# Side-chain swaps in a minibinder against the protease Prp

The target is the ribosomal processing cysteine protease Prp from Eubacteriales: MITVTVFNKNNKIVGVQLEGHAEFGRRGRDIVCSAVSILYINLVNSLENFTDDEKELNGDKKINFQNVILKSMPSDKAELLFQSFLLGITTIEEKYGRKYILILNQEV

The starting design is a minibinder of 87 residues: SLSAFAKNPELQEIFAKNVVAELVALSKYEGGNSDLGKDAEKGYKEGKSPIEVYRDLIKKLKDPNTKKSAETKLKSFEKFFGLSENQ

This is the structural model for those sequences.
């Protein structure tokens, strides 16, 4: 199971975090992990290429942990990019089933 | 995990459509009157792949900074997909 944590502040997304992976998947768990990973890479690339928002990137491949957290409230473009990421996650969740992805909201 | 993604056309399509939708949404902040959403749908109806649609939308961007950033992102996608343009 992959846990996607959405960090909220004042009703805006200020960051996202990925934890875990599908260790058992033959029939789509590997596909789900791959799709989530590429959506996250896309999010980081888009934040870098389309916004000037300052961000902190953390990751530890050994524990399957990654996050991107903005240092300030998001620009309108950064908020849009976070929403686009979540749309992608929700699309994967609908296509392959909700047993692979857990979405959590956390106020910061 | 990235190698499996590069070989799976269903995942490539999900990713590429997400990226096209992202660019369409970002173009609205340019203040232009272009309807890139309609242009993307027209490209899909003509049978273009999402990557082909993305290239077409870049050509229609008016803000030079947005266009340059989108071109940089396209190069990252082409590298990621292993030169998918040169089938």
């Amino acid at each position: 199971m992959i846990t996607v944590t959405v960090f909220n502040k004042n009703n805006k997304i200020v960051g996202v975090q990925l934890e875990g992976h599908a260790e058992f998947g033959r029939r789509g768990r590997d596909i789900v992990c791959s799709a989530v990973s590429i959506l996250y890479i896309n999010l980081v690339n888009s934040l870098e290429n389309f916004t000037d928002d300052e961000k902190e990137l953390n990751g530890d491949k050994k524990i399957n942990f990654q996050n991107v957290i903005l240092k300030s409230m998001p620009s309108d473009k950064a908020e849009l990019l976070f929403q686009s990421f979540l749309l992608g996650i929700t699309t994967i969740e609908e296509k392959y089933g909700r047993k692979y992805i857990l979405i959590l909201n956390q106020e910061v | 995990s990235l190698s499996a993604f590069a070989k799976n056309p269903e995942l490539q399509e999900i990713f590429a459509k997400n990226v096209v939708a992202e660019l369409v949404a970002l173009s609205k902040y340019e203040g232009g009157n272009s309807d890139l959403g309609k242009d993307a749908e027209k490209g899909y109806k003509e049978g273009k792949s999402p990557i082909e649609v993305y290239r077409d939308l870049i050509k229609k961007l008016k803000d030079p900074n947005t266009k340059k950033s989108a071109e940089t992102k396209l190069k990252s996608f082409e590298k990621f997909f292993g030169l998918s343009e040169n089938q």

The site is a helical surface of Prp, where nonpolar residues such as Ile38, Phe50 and Leu81 mix with polar ones such as Asn42, Ser46, Ser84 and Lys95. The binder meets it mainly with helices 1, 2 and 5.

None of these binders has been made or tested, and all structures and outcomes are computed. Each step is compared with the reference, the best design up to that point. Residues belong to the binder unless marked as Prp's.

## The edges of the interface

Step 1. With S69I, the binder is expected to bind about as tightly. Ser69, in helix 5, hydrogen-bonds to the backbone of Prp Asn49. Isoleucine cannot make that bond but still lies against Prp Asn49 and Phe50, so nonpolar contact may offset the loss. The starting design remains the reference.

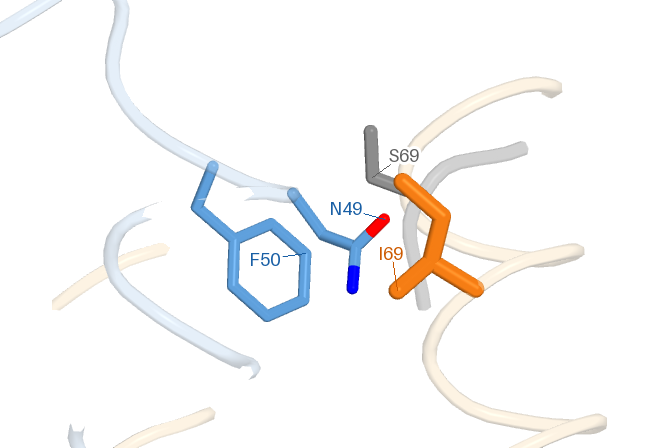
S69I beside Prp Asn49 and Phe50, with the old side chain gray, the new one orange and target residues blue. Each close-up shows one of several predicted models, with close polar atoms joined by dashes; the text counts only contacts that most of the models share.

Step 2. L2F+A25W, compared with the reference, is predicted to reduce affinity. Leu2, in the opening loop, only grazes Prp Ile38, as Ala25 in helix 2 does Prp Leu80. The variant cannot be placed reliably, so crowding by either new aromatic group is only a guess. Neither swap is kept.

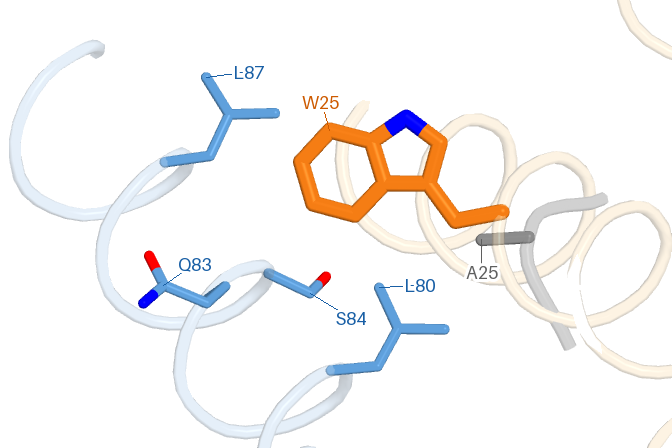
A25W with Prp Leu80, Gln83, Ser84 and Leu87.

Step 3. With E10L, the modelled association with Prp seems to deteriorate. Glu10, in helix 2, forms a salt bridge with Prp Lys95 and a hydrogen bond to Prp Tyr96. The new pose is uncertain, but leucine can supply neither interaction, which probably explains the loss. Glu10 stays.

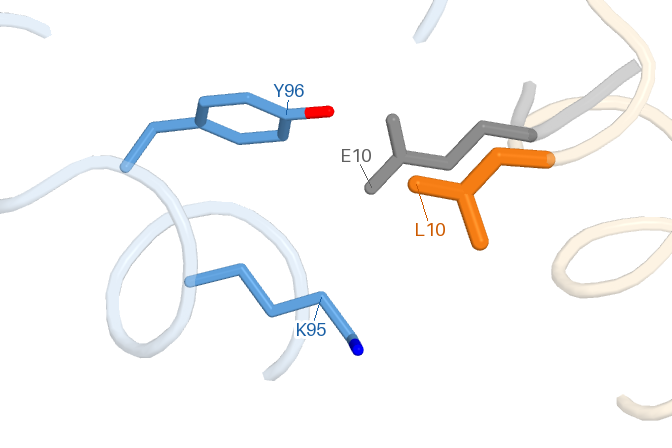
E10L with Prp Lys95 and Tyr96.

## Helices 1 and 2 against Prp Ile38 and Asn42

Step 4. From what the model says, F5L+E22P likely diminishes binding greatly. Phe5, in helix 1, covers Prp Ser34, Ala35 and Ile38, while Glu22, in helix 2, hydrogen-bonds to Prp Asn42 and Ser46. No dependable pose emerges for the variant. Proline lacks those bonding groups and tends to break helices, though the smaller Leu5 may share the blame. Both swaps are dropped.

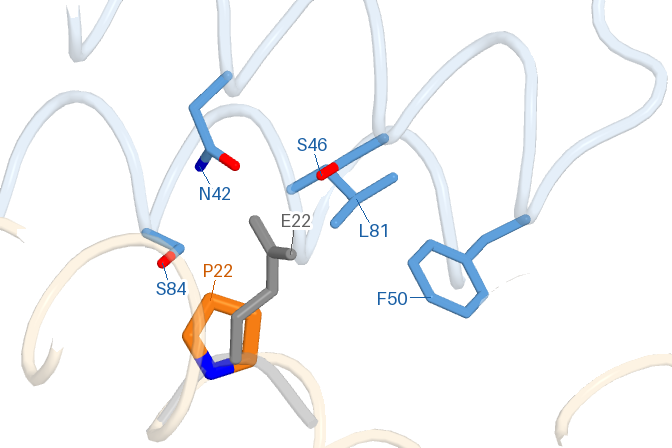
E22P laid onto the reference pose, near Prp Asn42, Ser46 and Leu81.

Step 5. A4F+F15Y likely makes a tighter binder than the reference, by prediction. Ala4, in helix 1, has no lasting contact, whereas Phe4 rests against Prp Arg29. In helix 2, Tyr15 keeps the contacts of Phe15 with Prp Ile38 and Asn42, and its hydroxyl adds a hydrogen bond to the latter. Nearby, Leu2 settles against Prp Ser34 and Ser37, Phe5 trades Prp Ile38 for Arg29, and Ser1 loses its backbone bond to Prp Ser34. Either swap could be responsible, and both enter the new reference.

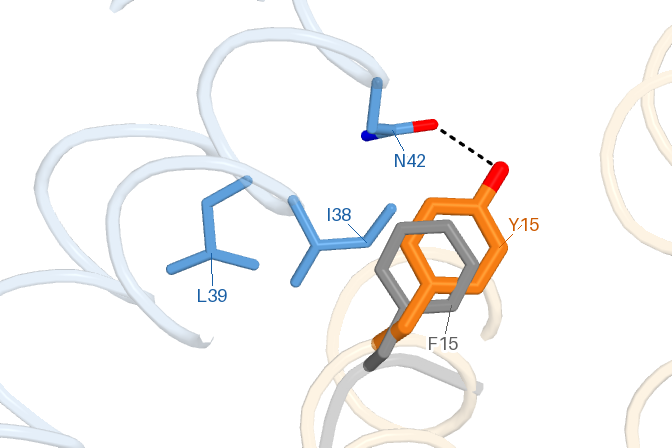
F15Y with Prp Ile38, Leu39 and Asn42.

Step 6. With L11A+E22R+F80H, the binder is expected to bind far less tightly. Leu11 in helix 2 and Phe80 in helix 5 both touch Prp Ile38, and Glu22 bonds to Prp Asn42 and Ser46. The variant has no trustworthy pose. Lost hydrophobic surface and the charge reversal at position 22 are both plausible causes, and the set is discarded.

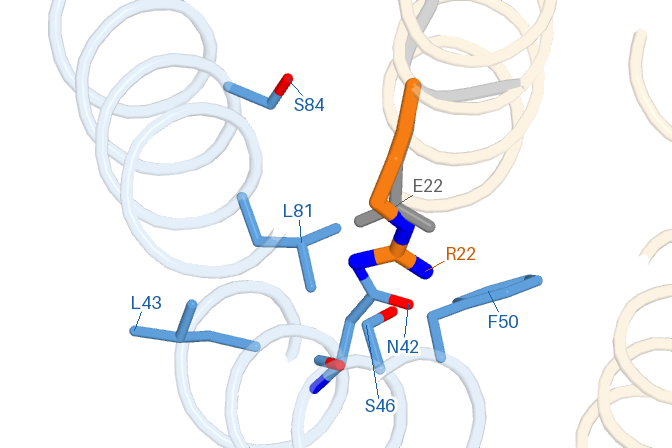
E22R laid onto the reference pose, near Prp Asn42, Ser46 and Ser84.

## Beside Prp Phe50, Ser84 and Arg29

Step 7. A70G is predicted to reduce affinity sharply. Position 70, in helix 5, only brushes Prp Phe50 before and after. Elsewhere, the contacts that Leu2 and Phe5 gain in step 5 disappear, and Phe5 returns to Prp Ile38. These shifts hardly explain so large a loss; flexible glycine may destabilize the helix. Ala70 stays.

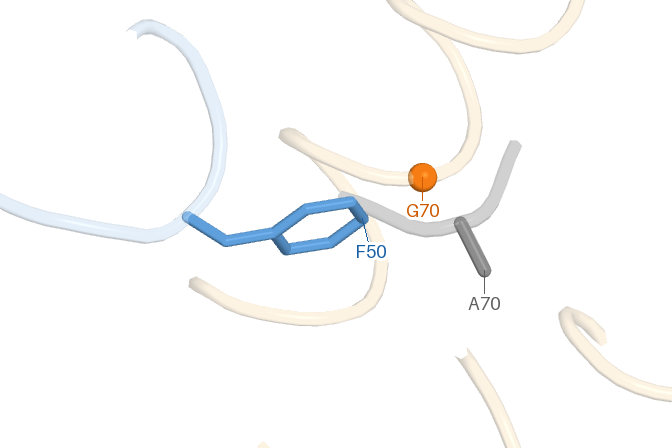
A70G beside Prp Phe50.

Step 8. With N18F, the computed association seems to weaken. Asn18, in helix 2, hydrogen-bonds to Prp Asn42 and the backbone of Prp Ser84. Phenylalanine reaches farther, to Prp Phe85 and Gly88, but makes neither bond, and Leu2 and Phe5 again lose contacts. Broader packing apparently fails to repay the polar interactions, and the swap is dropped.

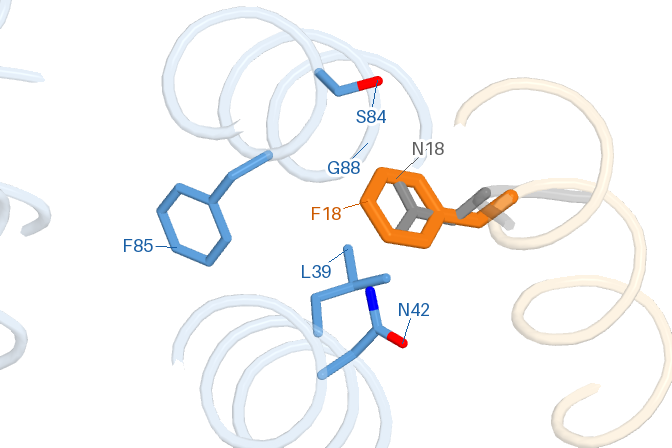
N18F among Prp Leu39, Asn42, Ser84, Phe85 and Gly88.

Step 9. According to the model, F4D likely diminishes binding. Aspartate might seem a natural partner for Prp Arg29, yet it forms no stable contact in place of the ring's. Phe5 also leaves Prp Arg29, and Leu2 leaves Prp Ser34 and Ser37, suggesting that an acid here unsettles the binder's N-terminal end. The reference is unchanged.

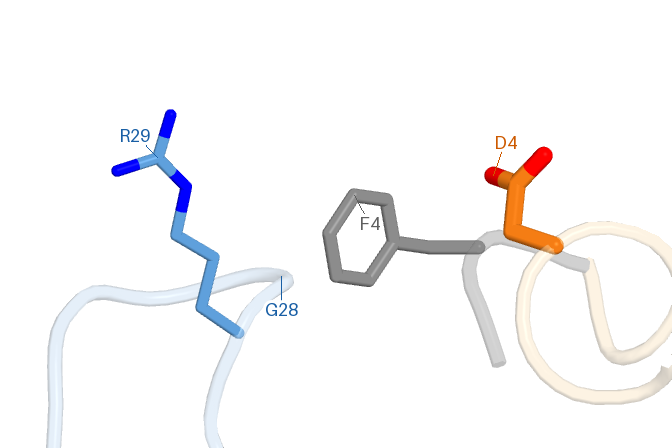
F4D with Prp Gly28 and Arg29.

Step 10. N18R likely makes the design a tighter binder in the model. Arginine preserves the contact with Prp Leu39 and the bond to the Prp Ser84 backbone, while also bonding to that serine's side chain and reaching Prp Leu87. Positions 15 and 18 lose their bonds to Prp Asn42, and Lys73 gains one to Prp Asn45. Unlike phenylalanine, arginine combines reach with hydrogen-bond donors, which may be its advantage. This variant becomes the reference.

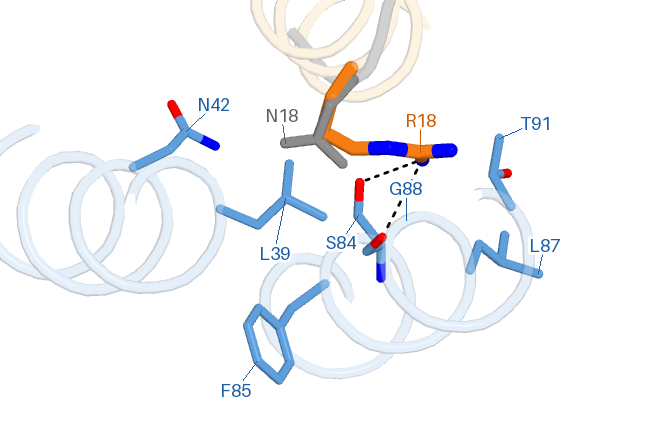
N18R with Prp Leu39, Asn42, Ser84 and Leu87.

## The binding face and the supporting helix 4

Step 11. With F5L+E10S+A25R, the binder is expected to bind much less tightly. The swaps remove the ring lying along Prp Arg29 to Ile31, take away the acid paired with Prp Lys95, and put a long cation near Prp Leu80. The resulting pose is unresolved. Step 3 makes the loss of Glu10 a suspect, though not the only one. None is kept.

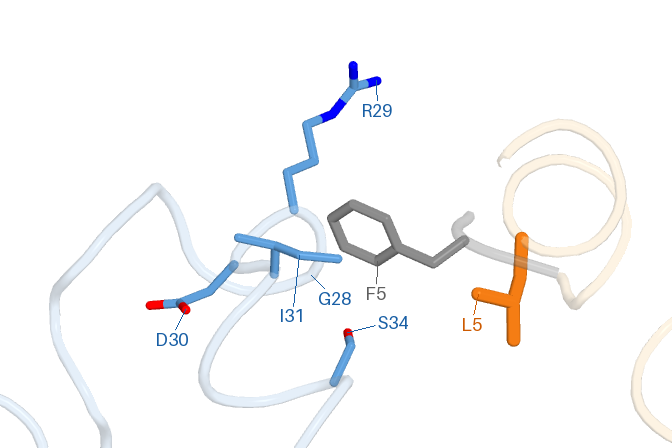
F5L laid onto the reference pose, near Prp Arg29, Asp30, Ile31 and Ser34.

Step 12. E52Q, compared with the reference, is predicted to reduce affinity greatly. Glu52, in helix 4, has no persistent contact with Prp, and the variant cannot be positioned with confidence, so contacts offer no explanation. The charge may support the binder's own fold. Glu52 stays.

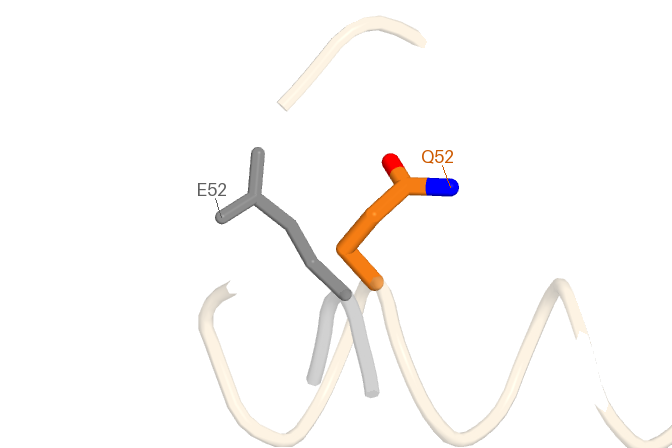
E52Q, with no Prp residue close enough to be drawn.

## Helix 2 and its neighbours around Prp Ser84

Step 13. With F4D+R18A, the modelled association seems to deteriorate severely. Asp4 again loses Prp Arg29, Ala18 only skims Prp Ser84, and Lys73 gives up its bond to Prp Asn45. F4D alone costs less in step 9, which suggests that removing the arginine adds to the damage. The pair is rejected.

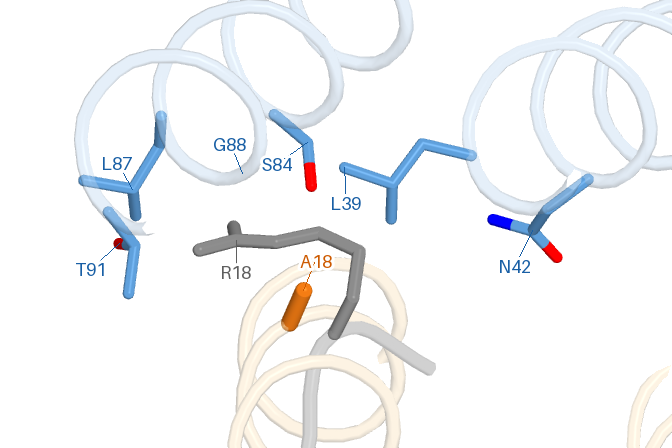
R18A with Prp Leu39, Ser84 and Leu87.

Step 14. The model indicates that L11S+Y15H+R18K likely diminishes binding greatly. In the reference, Leu11 and Tyr15 both meet Prp Ile38, and Arg18 bonds to Prp Ser84. The variant's placement is uncertain. Serine and histidine offer less nonpolar surface, and lysine keeps the charge without arginine's branched donor group, but their effects cannot be separated. The reference stands.

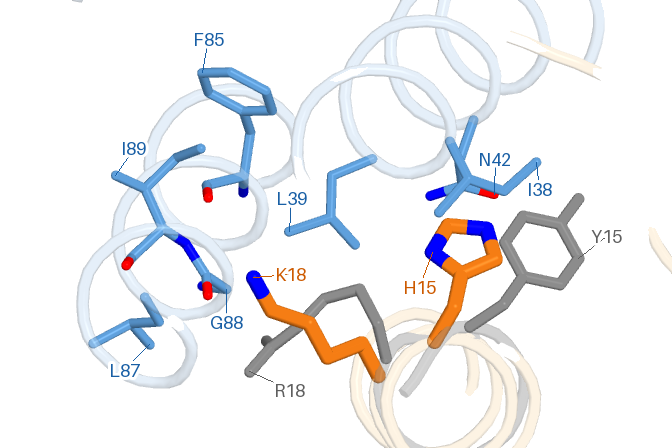
R18K and Y15H laid onto the reference pose, near Prp Ile38, Leu39, Asn42 and Leu87.

Step 15. E22D likely gives a tighter binder than the reference, as computed. The shorter acid retains the bond to Prp Asn42 and the contact with Prp Leu81, but bonds to Prp Ser84 in place of Ser46. Phe80 also gains contact with Prp Ile41. Aspartate may let the helices sit more snugly while preserving the charge, and it is carried forward.

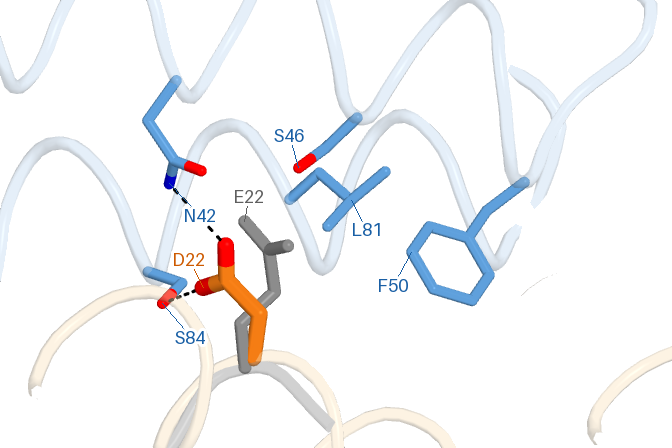
E22D among Prp Asn42, Ser46, Leu81 and Ser84.

Step 16. With F4T+V19Q+V24I, the binder is expected to bind more tightly. Thr4 gives up the contact with Prp Arg29. In helix 2, position 19 still only grazes Prp Asn42, and position 24 still has no regular partner on the target. Glu10 gains contact with Prp Ile31, Ile14 leaves Prp Ile92, and Lys73 touches Prp Ser46 but loses hydrogen bonds to it and to the Prp Asn42 backbone. These changes do not clearly explain the gain, and no single swap can be credited. All three are kept.

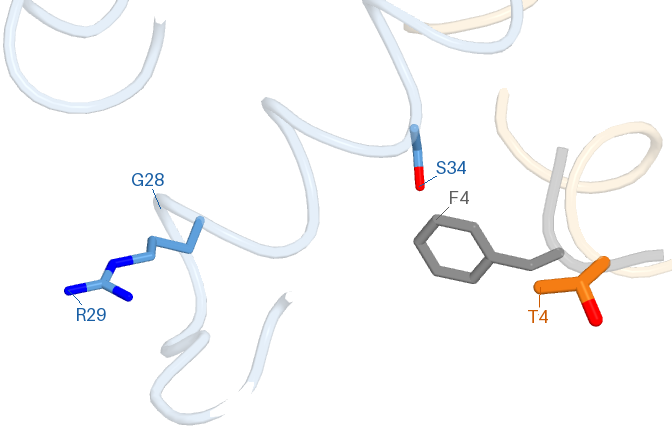
F4T with Prp Gly28, Arg29 and Ser34.

## The whole interface

The best design, from step 16, carries A4T+F15Y+N18R+V19Q+E22D+V24I and is predicted to bind far better than the start: SLSTFAKNPELQEIYAKRQVADLIALSKYEGGNSDLGKDAEKGYKEGKSPIEVYRDLIKKLKDPNTKKSAETKLKSFEKFFGLSENQ

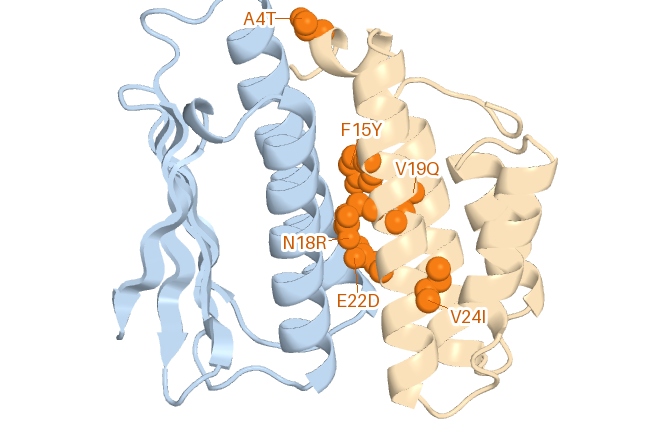
The final complex, with Prp pale blue, the binder pale orange and side chains that differ from the start as orange spheres.

The predictions favor well-fitted polar side chains along helix 2: glutamate at 10 for Prp Lys95 and Tyr96, arginine at 18 for Prp Ser84 and Leu87, and aspartate at 22 for Prp Asn42, Ser46 and Ser84. A single swap supports each choice.

Around these, the modelled interface is largely hydrophobic. Phe5, Leu11, Tyr15 and Phe80 gather on Prp Ile38, although they are only ever varied in combinations. Leu26, Tyr29 and Lys73, which are never varied, cover the region of Prp Phe50 and Lys77. Position 69 accepts serine or isoleucine, and position 4 can hold phenylalanine or threonine.

The predictions disfavor aspartate at 4, leucine at 10 and phenylalanine at 18. Less directly, they argue against proline or arginine at 22, bulky residues at 25 and smaller side chains around Prp Ile38. They also favor keeping Glu52 and Ala70, since even a small change at a position with little target contact can be costly.